# Reshaping a minibinder against OsmC

An aspartate at the start of a strand offers its negative charge to any binder approaching this site on OsmC, an osmotically inducible protein from Bacteroidota. Nearby lie a strand rich in hydrophobic side chains and a helix bearing acidic ones.

The target sequence is: MSEFVKQSLGSLIQELKNDPEKAKVSFEATSVLEEGVRVNSSVRQFEFKFDEPDLLGGKDDAPNPVEYVLASLGACQAIVYRALASLKGIQLDSVTVKTRGDLDLQGFLGLDNTIRPGYERIVFETIIVSNESSDKLERLAEQVDAICPVLDIVSKPVKVEGKLTIQRANELVG

The starting design, a 66-residue minibinder, is: RRIRIFDSARELRRFFRENPQARRAALRSNGLDPDDPASLAEYLRRFREARGLSPADDADADEDDQ

Predicted starting complex, target first:
């Protein structure tokens, strides 16, 4: 059991019970296209890269965006397992989440407009190593499924709004 | 629903062979050095003990290495 995780979350829970408006937070990311199809992204002080496999026009130097979605889903579930287990005193020796997404490239490549461009199906398996009872671990898994933010946004519609701003290069010459 | 929970040391040993990072995480969670060759055997001994299992109850043909 991670005592730091328990103490940190316990303190936050108490603070938010006293002032729920502090619970409204925003997260931001910036992604910048580099050479080829490589992308450098930044979130706060962190930087990481995206690419594509060779067959999709990349150099296979980093995972592609739809792979990061699967990795983010698994990571989010694992973190929520740790968080809830820490608050409840449940021992977890390891949590592994394996994800798979099935995608038909015809949608992405515009070859058939009846085919969605994103995953048609995502499945995951959670493998827990623990000496806690099966009943307790199954109830924990239900709680994780109920509050995992990434599971929520990939399985339910989320409003997405876009804005396009165009800056012509000749307007930047001083 | 794809939740997998282990009820035997045989299944767990096989899983750790196939998933080295999960093995390393479990060993560290129990204060065992993942780079010590004796750590897995000690972990599995503790696993059986915690569940009231004996080596004979979970004994396996030696189909699994390491």
């Amino acid at each position: 059991m991670s005592e730091f995780v328990k103490q940190s979350l316990g303190s936050l829970i108490q603070e938010l019970k006293n002032d729920p408006e502090k619970a409204k937070v925003s997260f931001e990311a910036t992604s910048v296209l580099e050479e080829g199809v490589r992308v450098n992204s930044s979130v706060r002080q962190f930087e990481f890269k995206f690419d594509e496999p060779d067959l999709l026009g990349g150099k296979d130097d980093a995972p592609n965006p739809v792979e990061y979605v699967l990795a983010s889903l698994g990571a989010c579930q694992a973190i929520v397992y740790r968080a809830l287990a820490s608050l409840k005193g449940i021992q977890l020796d390891s949590v592994t989440v394996k994800t798979r997404g099935d995608l038909d490239l015809q949608g992405f490549l515009g070859l058939d407009n009846t085919i969605r461009p994103g995953y048609e199906r995502i499945v995951f398996e959670t493998i827990i190593v623990s000496n806690e009872s099966s009943d307790k671990l199954e109830r924990l898994a239900e709680q994780v499924d109920a509050i995992c933010p990434v599971l929520d946004i990939v399985s339910k519609p989320v409003k997405v709004e876009g804005k396009l701003t165009i800056q012509r290069a000749n307007e930047l010459v001083g | 629903r794809r939740i997998r929970i282990f009820d035997s040391a045989r299944e767990l040993r096989r899983f750790f062979r196939e998933n080295p990072q999960a093995r390393r995480a479990a060993l560290r969670s129990n204060g065992l050095d993942p780079d010590d060759p004796a750590s897995l055997a000690e972990y599995l001994r503790r696993f059986r003990e915690a569940r009231g299992l004996s080596p004979a109850d979970d004994a396996d043909a030696d189909e699994d290495d390491q």

That aspartate, target Asp93, meets binder Ala26, Ser29, Asn30 and Tyr43. The binder's short strand pairs with target Thr126 and Ile128, and its first helix covers target Ile127 and Val129. Below, residues numbered above 66 are the target's, and all substitutions are in the binder.

Structures and outcomes alike are computed rather than measured, with each effect drawn from a comparison of predicted interfaces. Each candidate is built on the best design so far, and its substitutions carry forward only where stated.

## Alanine 25 to leucine, asparagine 30 to serine

In the binder's second helix, Ala25 grazes target Asp93 and Ser94, while Asn30 hydrogen-bonds to Asp93. Following substitution with leucine and serine, respectively, the binder is predicted to bind far less tightly than the starting design. No reliable pose emerges, so contacts cannot show which substitution is responsible.

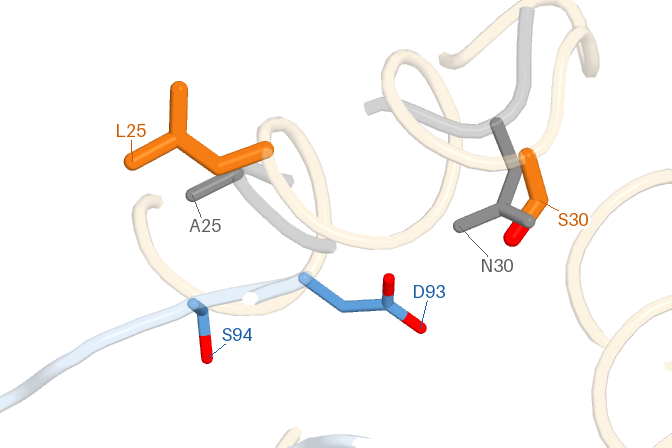
Alanine 25 to leucine and asparagine 30 to serine beside target Asp93 and Ser94, with old side chains gray, new ones orange and target residues blue. Dashes in these pictures mark polar contacts in a single prediction; the text counts only contacts that most of the models share.

## Arginine 2 to leucine, tyrosine 43 to aspartate

Binder Arg2 rests against target Glu125 and pairs with Thr126 through its backbone; Tyr43, in the third helix, hydrogen-bonds to Asp93. The predicted effect of leucine and aspartate here is a large reduction in binding. The candidate cannot be placed confidently. Repulsion between Asp43 and target Asp93 is plausible, but neither substitution is tested alone.

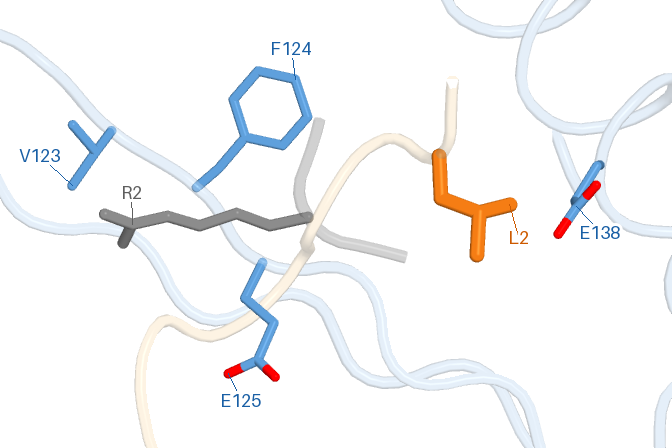
Arginine 2 to leucine, laid onto the earlier design's pose, near target Phe124, Glu125 and Glu138.

## Alanine 22 to asparagine, asparagine 30 to tyrosine

From the second helix, Ala22 brushes target Ser94 and Thr96, and Asn30 bonds to Asp93. As for this pair of substitutions, the modelled binder holds the target far more loosely. Its pose is again uncertain, so loss of the Asn30 hydrogen bond is only a possible cause.

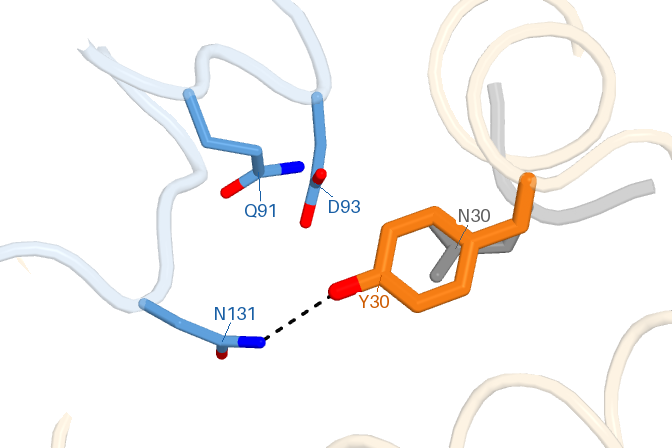
Asparagine 30 to tyrosine near target Gln91, Asp93 and Asn131.

## Serine 29 to tyrosine

Ser29, also in the second helix, touches target Asp93 and hydrogen-bonds to its backbone. If it becomes tyrosine, the complex is expected to form more readily, making this the best design so far. Tyr29 gives up that bond but lies against target Arg82, Gln91, Leu92 and Asp93. The ring probably helps by covering surface that serine cannot reach.

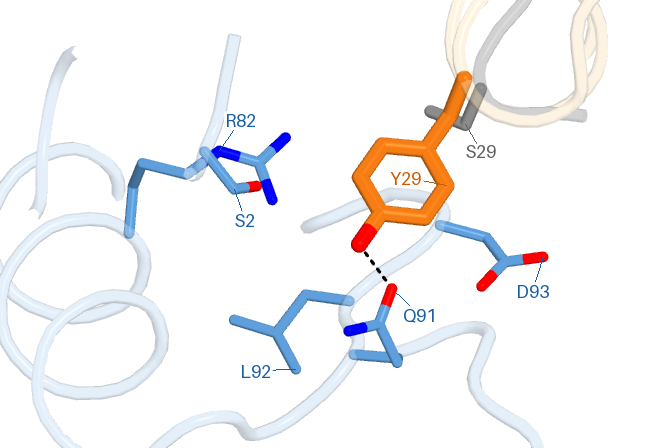
Serine 29 to tyrosine among target Arg82, Gln91, Leu92 and Asp93.

## Phenylalanine 15 to tryptophan, asparagine 30 to arginine

Phe15, in the first helix, sits on target Ile127 and Val129; Asn30 still bonds to Asp93. The binder bearing tryptophan and arginine here is predicted to stick better than the best design so far, and both carry forward.

Trp15 contacts target Thr96, Lys98 and Ile127, although binder Asn19 loses its bond to Lys98. Arg30 forms a salt bridge with Asp93 and a hydrogen bond to Gln91. The broader ring, the charge pairing or both could explain the gain.

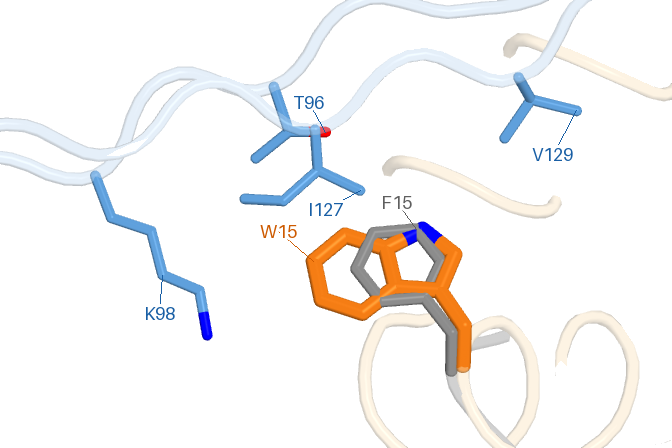
Phenylalanine 15 to tryptophan beside target Thr96, Lys98, Ile127 and Val129.

## Tyrosine 29 to phenylalanine

Tyr29 covers target Arg82, Gln91, Leu92 and Asp93. Following removal of its hydroxyl, the binder is predicted to bind about as tightly, and tyrosine stays. Phe29 keeps all those partners except Arg82, suggesting that the ring matters more than the hydroxyl.

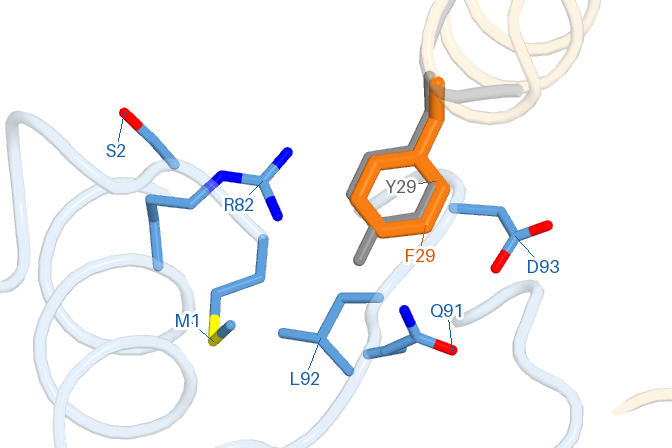
Tyrosine 29 to phenylalanine among target Arg82, Gln91, Leu92 and Asp93.

## Arginine 2 to lysine, isoleucine 3 to threonine

On the binder's strand, Arg2 now forms a salt bridge with target Asp145, and Ile3 nestles among Thr126, Ile128, Leu137 and Glu138. The computed effect of these substitutions is a large reduction in binding. Lys2 meets Glu125 and the Thr126 backbone, while Thr3 retains only Ile128. Small, polar threonine probably fills this space poorly, though lysine may contribute.

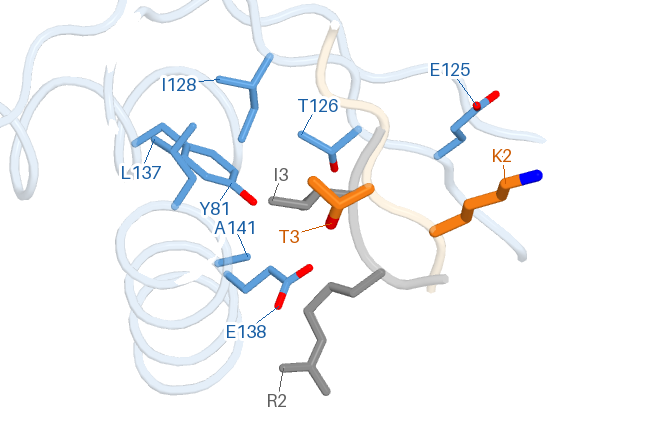
Arginine 2 to lysine and isoleucine 3 to threonine near target Glu125, Thr126, Ile128 and Leu137.

## Phenylalanine 47 to methionine

Phe47, in the third helix, only skims target Asn131. With methionine here, the modelled binder holds the target more loosely. Met47 makes fuller contact with Asn131, but binder Ile3 changes partners and Arg51 loses its bond to target Ser130. The ring may support the binder's own shape, though the contacts do not establish this.

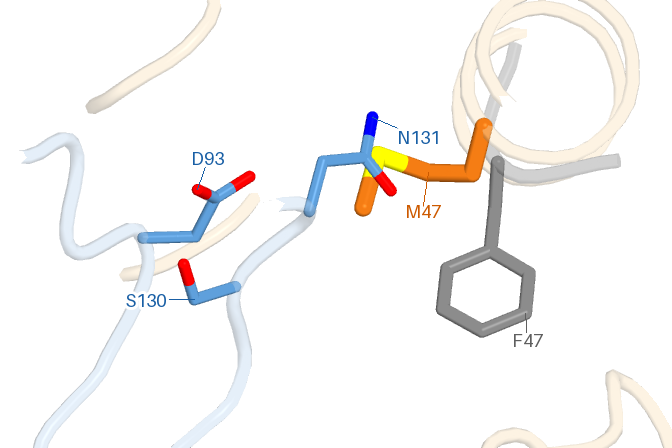
Phenylalanine 47 to methionine near target Asp93, Ser130 and Asn131.

## Arginine 1 to lysine, arginine 51 to asparagine

The binder's terminal Arg1 pairs with target Glu138; Arg51, in the third helix, hydrogen-bonds to Asn131 and the Ser130 backbone. If both are replaced, the complex is expected to form about as readily, and neither substitution is kept. Lys1 finds no lasting partner and Asn51 bonds only to Asn131, so the lost interactions appear dispensable.

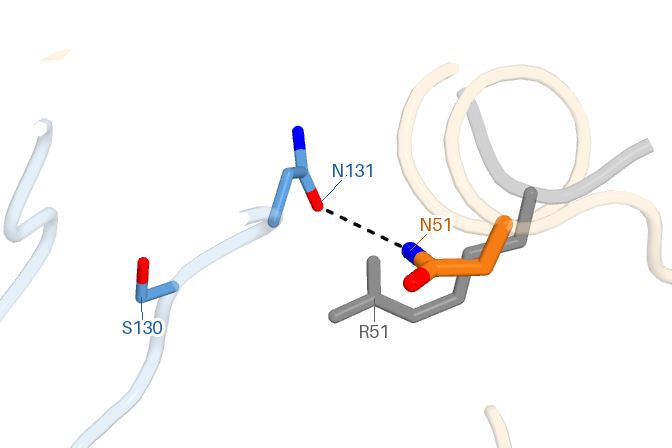
Arginine 51 to asparagine beside target Ser130 and Asn131.

## Phenylalanine 6 to tryptophan

Phe6, in the loop after the binder's strand, rests on target Ile127 and Val129. The binder bearing tryptophan is predicted to stick worse than the best design so far. Trp6 touches the same residues, while binder Ile3 leaves Thr126. The larger ring may fit awkwardly, but the contacts offer no clear explanation.

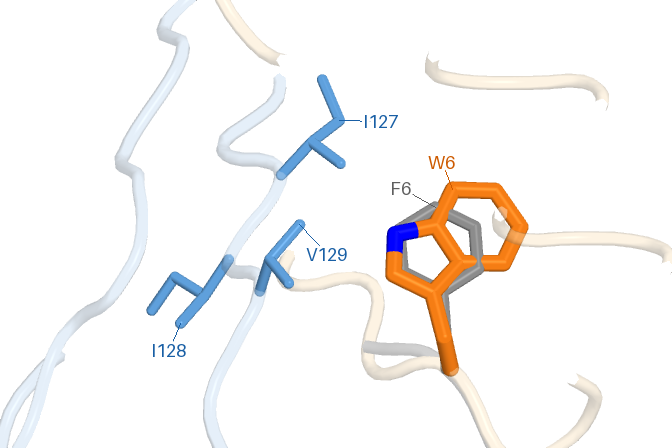
Phenylalanine 6 to tryptophan beside target Ile127, Ile128 and Val129.

## Isoleucine 5 to serine, tryptophan 15 to phenylalanine

Loop residue Ile5 touches target Ser134, and Trp15 spans Thr96, Lys98 and Ile127. Following these substitutions, the binder is predicted to bind far less tightly. Ser5 has no stable contact, Phe15 returns to Ile127 and Val129, and binder Ile3 loses Thr126, Ile128 and Leu137. Ile5 may help seat its neighbor, but its role cannot be separated from the reversal at position 15.

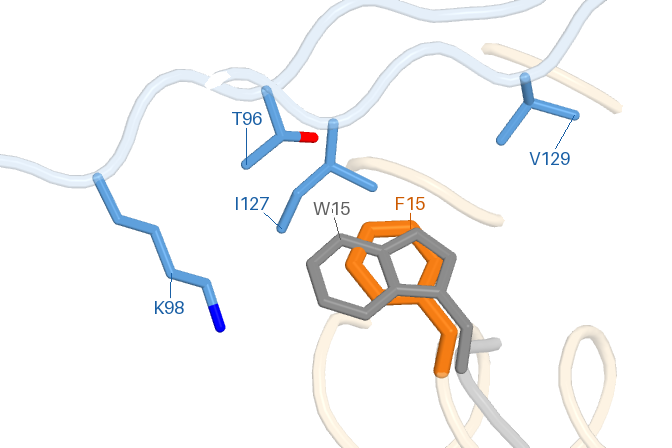
Tryptophan 15 to phenylalanine beside target Thr96, Lys98, Ile127 and Val129.

## Arginine 2 to histidine, alanine 50 to threonine

Arg2 pairs with target Asp145, while Ala50, in the third helix, just reaches Asn131. The predicted effect of this candidate on binding is roughly neutral, so it is set aside. His2 meets Phe124 and the Thr126 backbone, and Thr50 leans on Asn131. New salt bridges from binder Arg1 to Glu142 and Asp145 may offset the one lost.

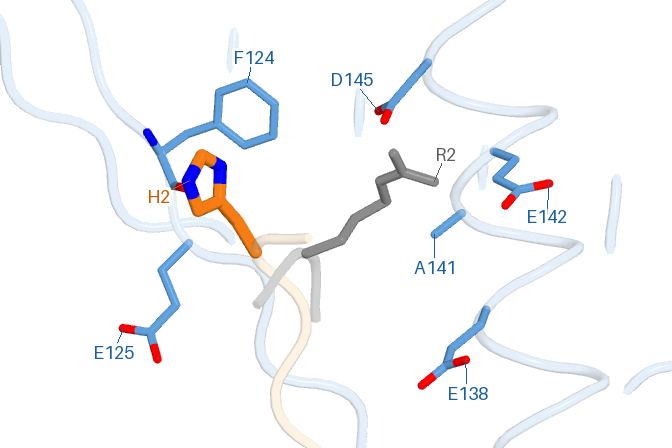
Arginine 2 to histidine near target Phe124, Glu125, Glu142 and Asp145.

## Tyrosine 29 to asparagine

Tyr29 lies across target Arg82, Gln91, Leu92 and Asp93. As for asparagine here, the modelled binder holds the target more loosely. Like the original serine, Asn29 touches only Asp93 and bonds to its backbone; binder Arg30 also loses its bond to Gln91. Taken with the serine and phenylalanine results, this suggests that aromatic coverage outweighs that backbone bond.

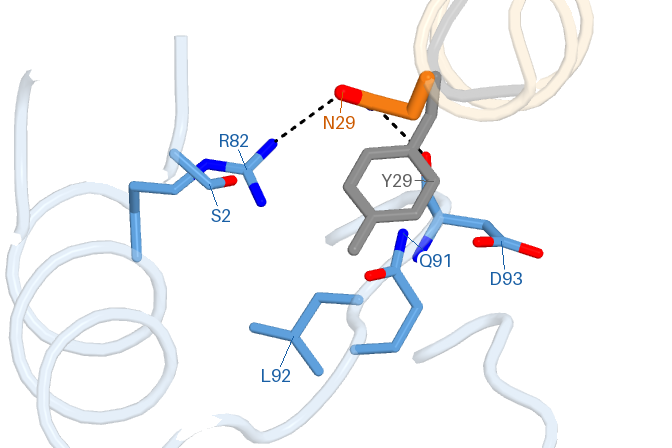
Tyrosine 29 to asparagine among target Arg82, Gln91, Leu92 and Asp93.

## Phenylalanine 6 to tryptophan, alanine 25 to arginine

Phe6 sits on target Ile127 and Val129, and Ala25 grazes Asp93 and Ser94. If the binder takes both substitutions, the complex is expected to form far less readily. Trp6 keeps the same partners, and Arg25 brushes Asp93 without a salt bridge. Tryptophan alone costs less, so arginine probably adds to the damage despite its complementary charge.

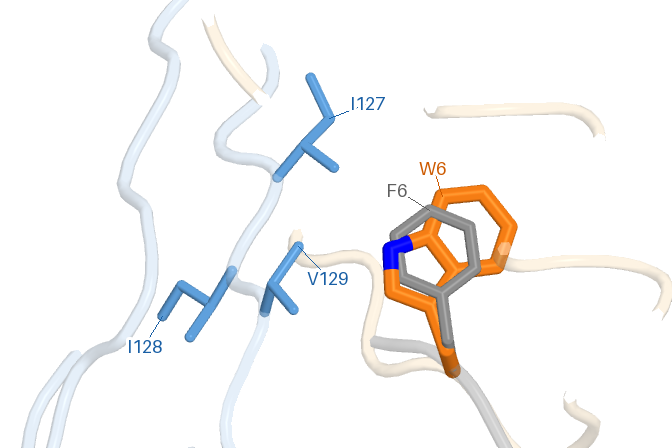
Phenylalanine 6 to tryptophan near target Ile127, Ile128 and Val129.

## Isoleucine 3 to leucine, arginine 51 to histidine

Ile3 contacts target Thr126, Ile128, Leu137 and Glu138, while Arg51 bonds to Ser130 and Asn131. The binder bearing leucine and histidine is predicted to stick better, and becomes the best design so far.

Leu3 keeps all those partners but Leu137, and His51 rests on Asn131 without hydrogen bonds. Elsewhere, binder Arg1 gains a salt bridge to Asp145, Arg2 meets Glu125 and Tyr43 reaches Val129. The gain may reflect a subtle reseating, and neither substitution can take sole credit.

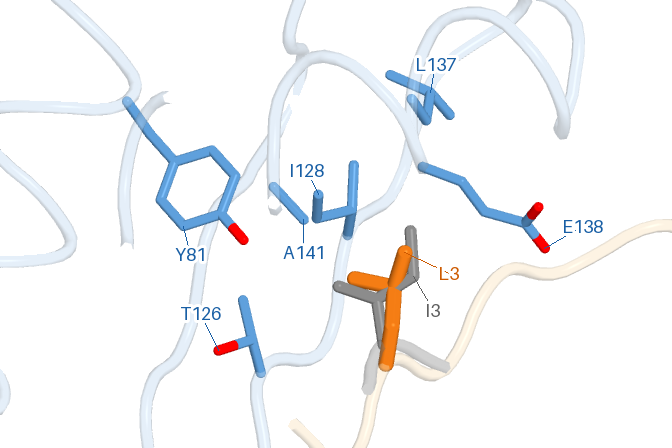
Isoleucine 3 to leucine among target Thr126, Ile128, Leu137 and Glu138.

## Phenylalanine 16 to leucine, phenylalanine 47 to asparagine

Phe16, in the first helix, presses on target Val129, and Phe47 skims Asn131. The computed effect of replacing both rings is a reduction in binding. Leu16 scarcely reaches Val129, Asn47 remains peripheral, and binder Tyr43 also leaves Val129. Thinner coverage of that valine, or less internal support from position 47, could be responsible.

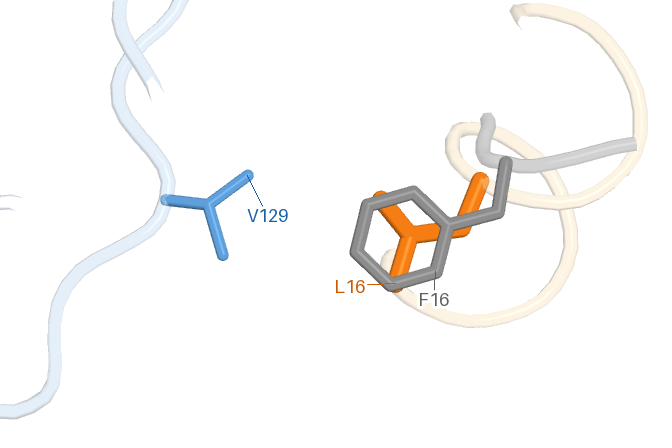
Phenylalanine 16 to leucine beside target Val129.

## Isoleucine 5 to lysine, phenylalanine 47 to tyrosine

Ile5 now rests on target Ser134 and Leu137, while Phe47 brushes Asn131. With lysine and tyrosine here, the modelled binder holds the target far more loosely. Lys5 only grazes Ser134, Tyr47 skims Ser130 and Asn131, and binder Arg4 loses its backbone bond to Ile128. A charge at this hydrophobic spot may disturb strand pairing, though tyrosine could share the blame.

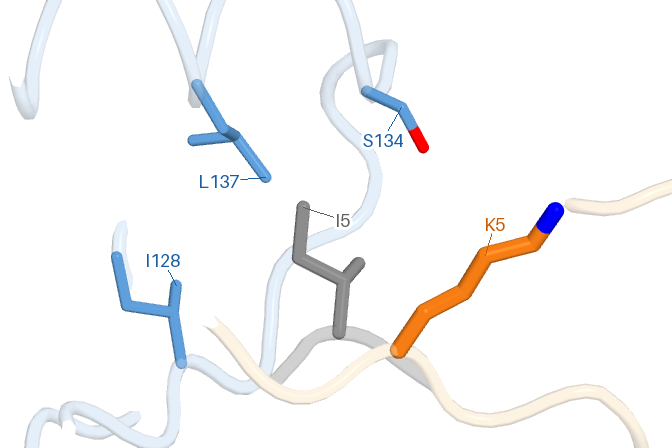
Isoleucine 5 to lysine near target Ile128, Ser134 and Leu137.

## Leucine 3 to asparagine

Leu3 fits against target Thr126, Ile128 and Glu138. Following substitution with asparagine, the binder is predicted to bind far less tightly. Asn3 makes only glancing contact with Thr126, Glu138 and Ala141. Because asparagine is polar but broadly similar in shape, this position probably needs hydrophobic character.

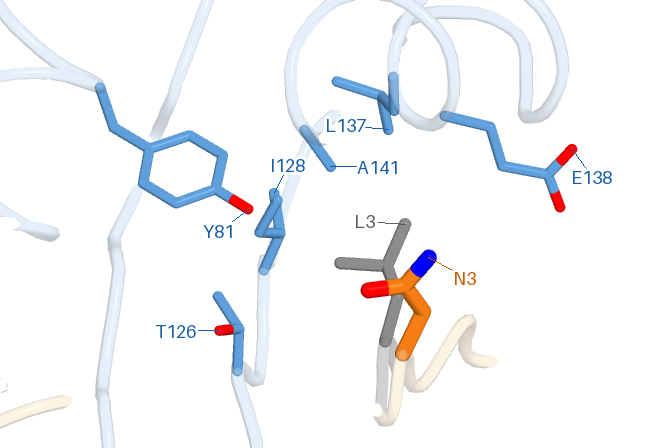
Leucine 3 to asparagine among target Thr126, Ile128, Glu138 and Ala141.

## The final design

The best design overall is: RRLRIFDSARELRRWFRENPQARRAALRYRGLDPDDPASLAEYLRRFREAHGLSPADDADADEDDQ

It carries isoleucine 3 to leucine, phenylalanine 15 to tryptophan, serine 29 to tyrosine, asparagine 30 to arginine and arginine 51 to histidine. Its interface is confidently modelled, and its predicted binding is far better than the starting design's.

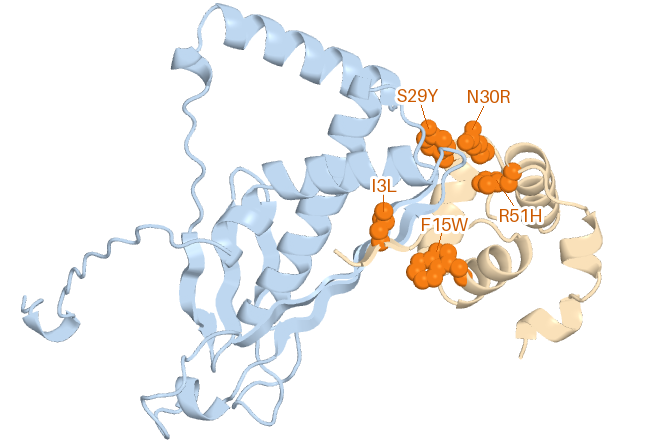
The final complex, with the target pale blue, the binder pale orange and side chains that differ from the start as orange spheres.

## What this target wants

The predictions favor a binder strand paired with target Thr126 and Ile128, with hydrophobic side chains at binder positions 3 and 5 reaching toward the target's helix. They favor aromatic cover over target Ile127 and Val129, supplied here by Phe6, Trp15 and Phe16.

Around target Asp93, the clearest preference is for tyrosine or phenylalanine at binder position 29. Arg30 and Tyr43 give the aspartate polar partners, although their contributions, like those of Trp15 and His51, are never isolated. Positions 1, 2, 50 and 51 appear more tolerant.

The predictions argue against polar residues at position 3, small polar ones at 29, tryptophan at 6 and methionine at 47. Less directly, paired substitutions warn against polar or charged residues at 5, bulk at 25, a smaller side chain at 16 and a negative charge at 43, facing target Asp93.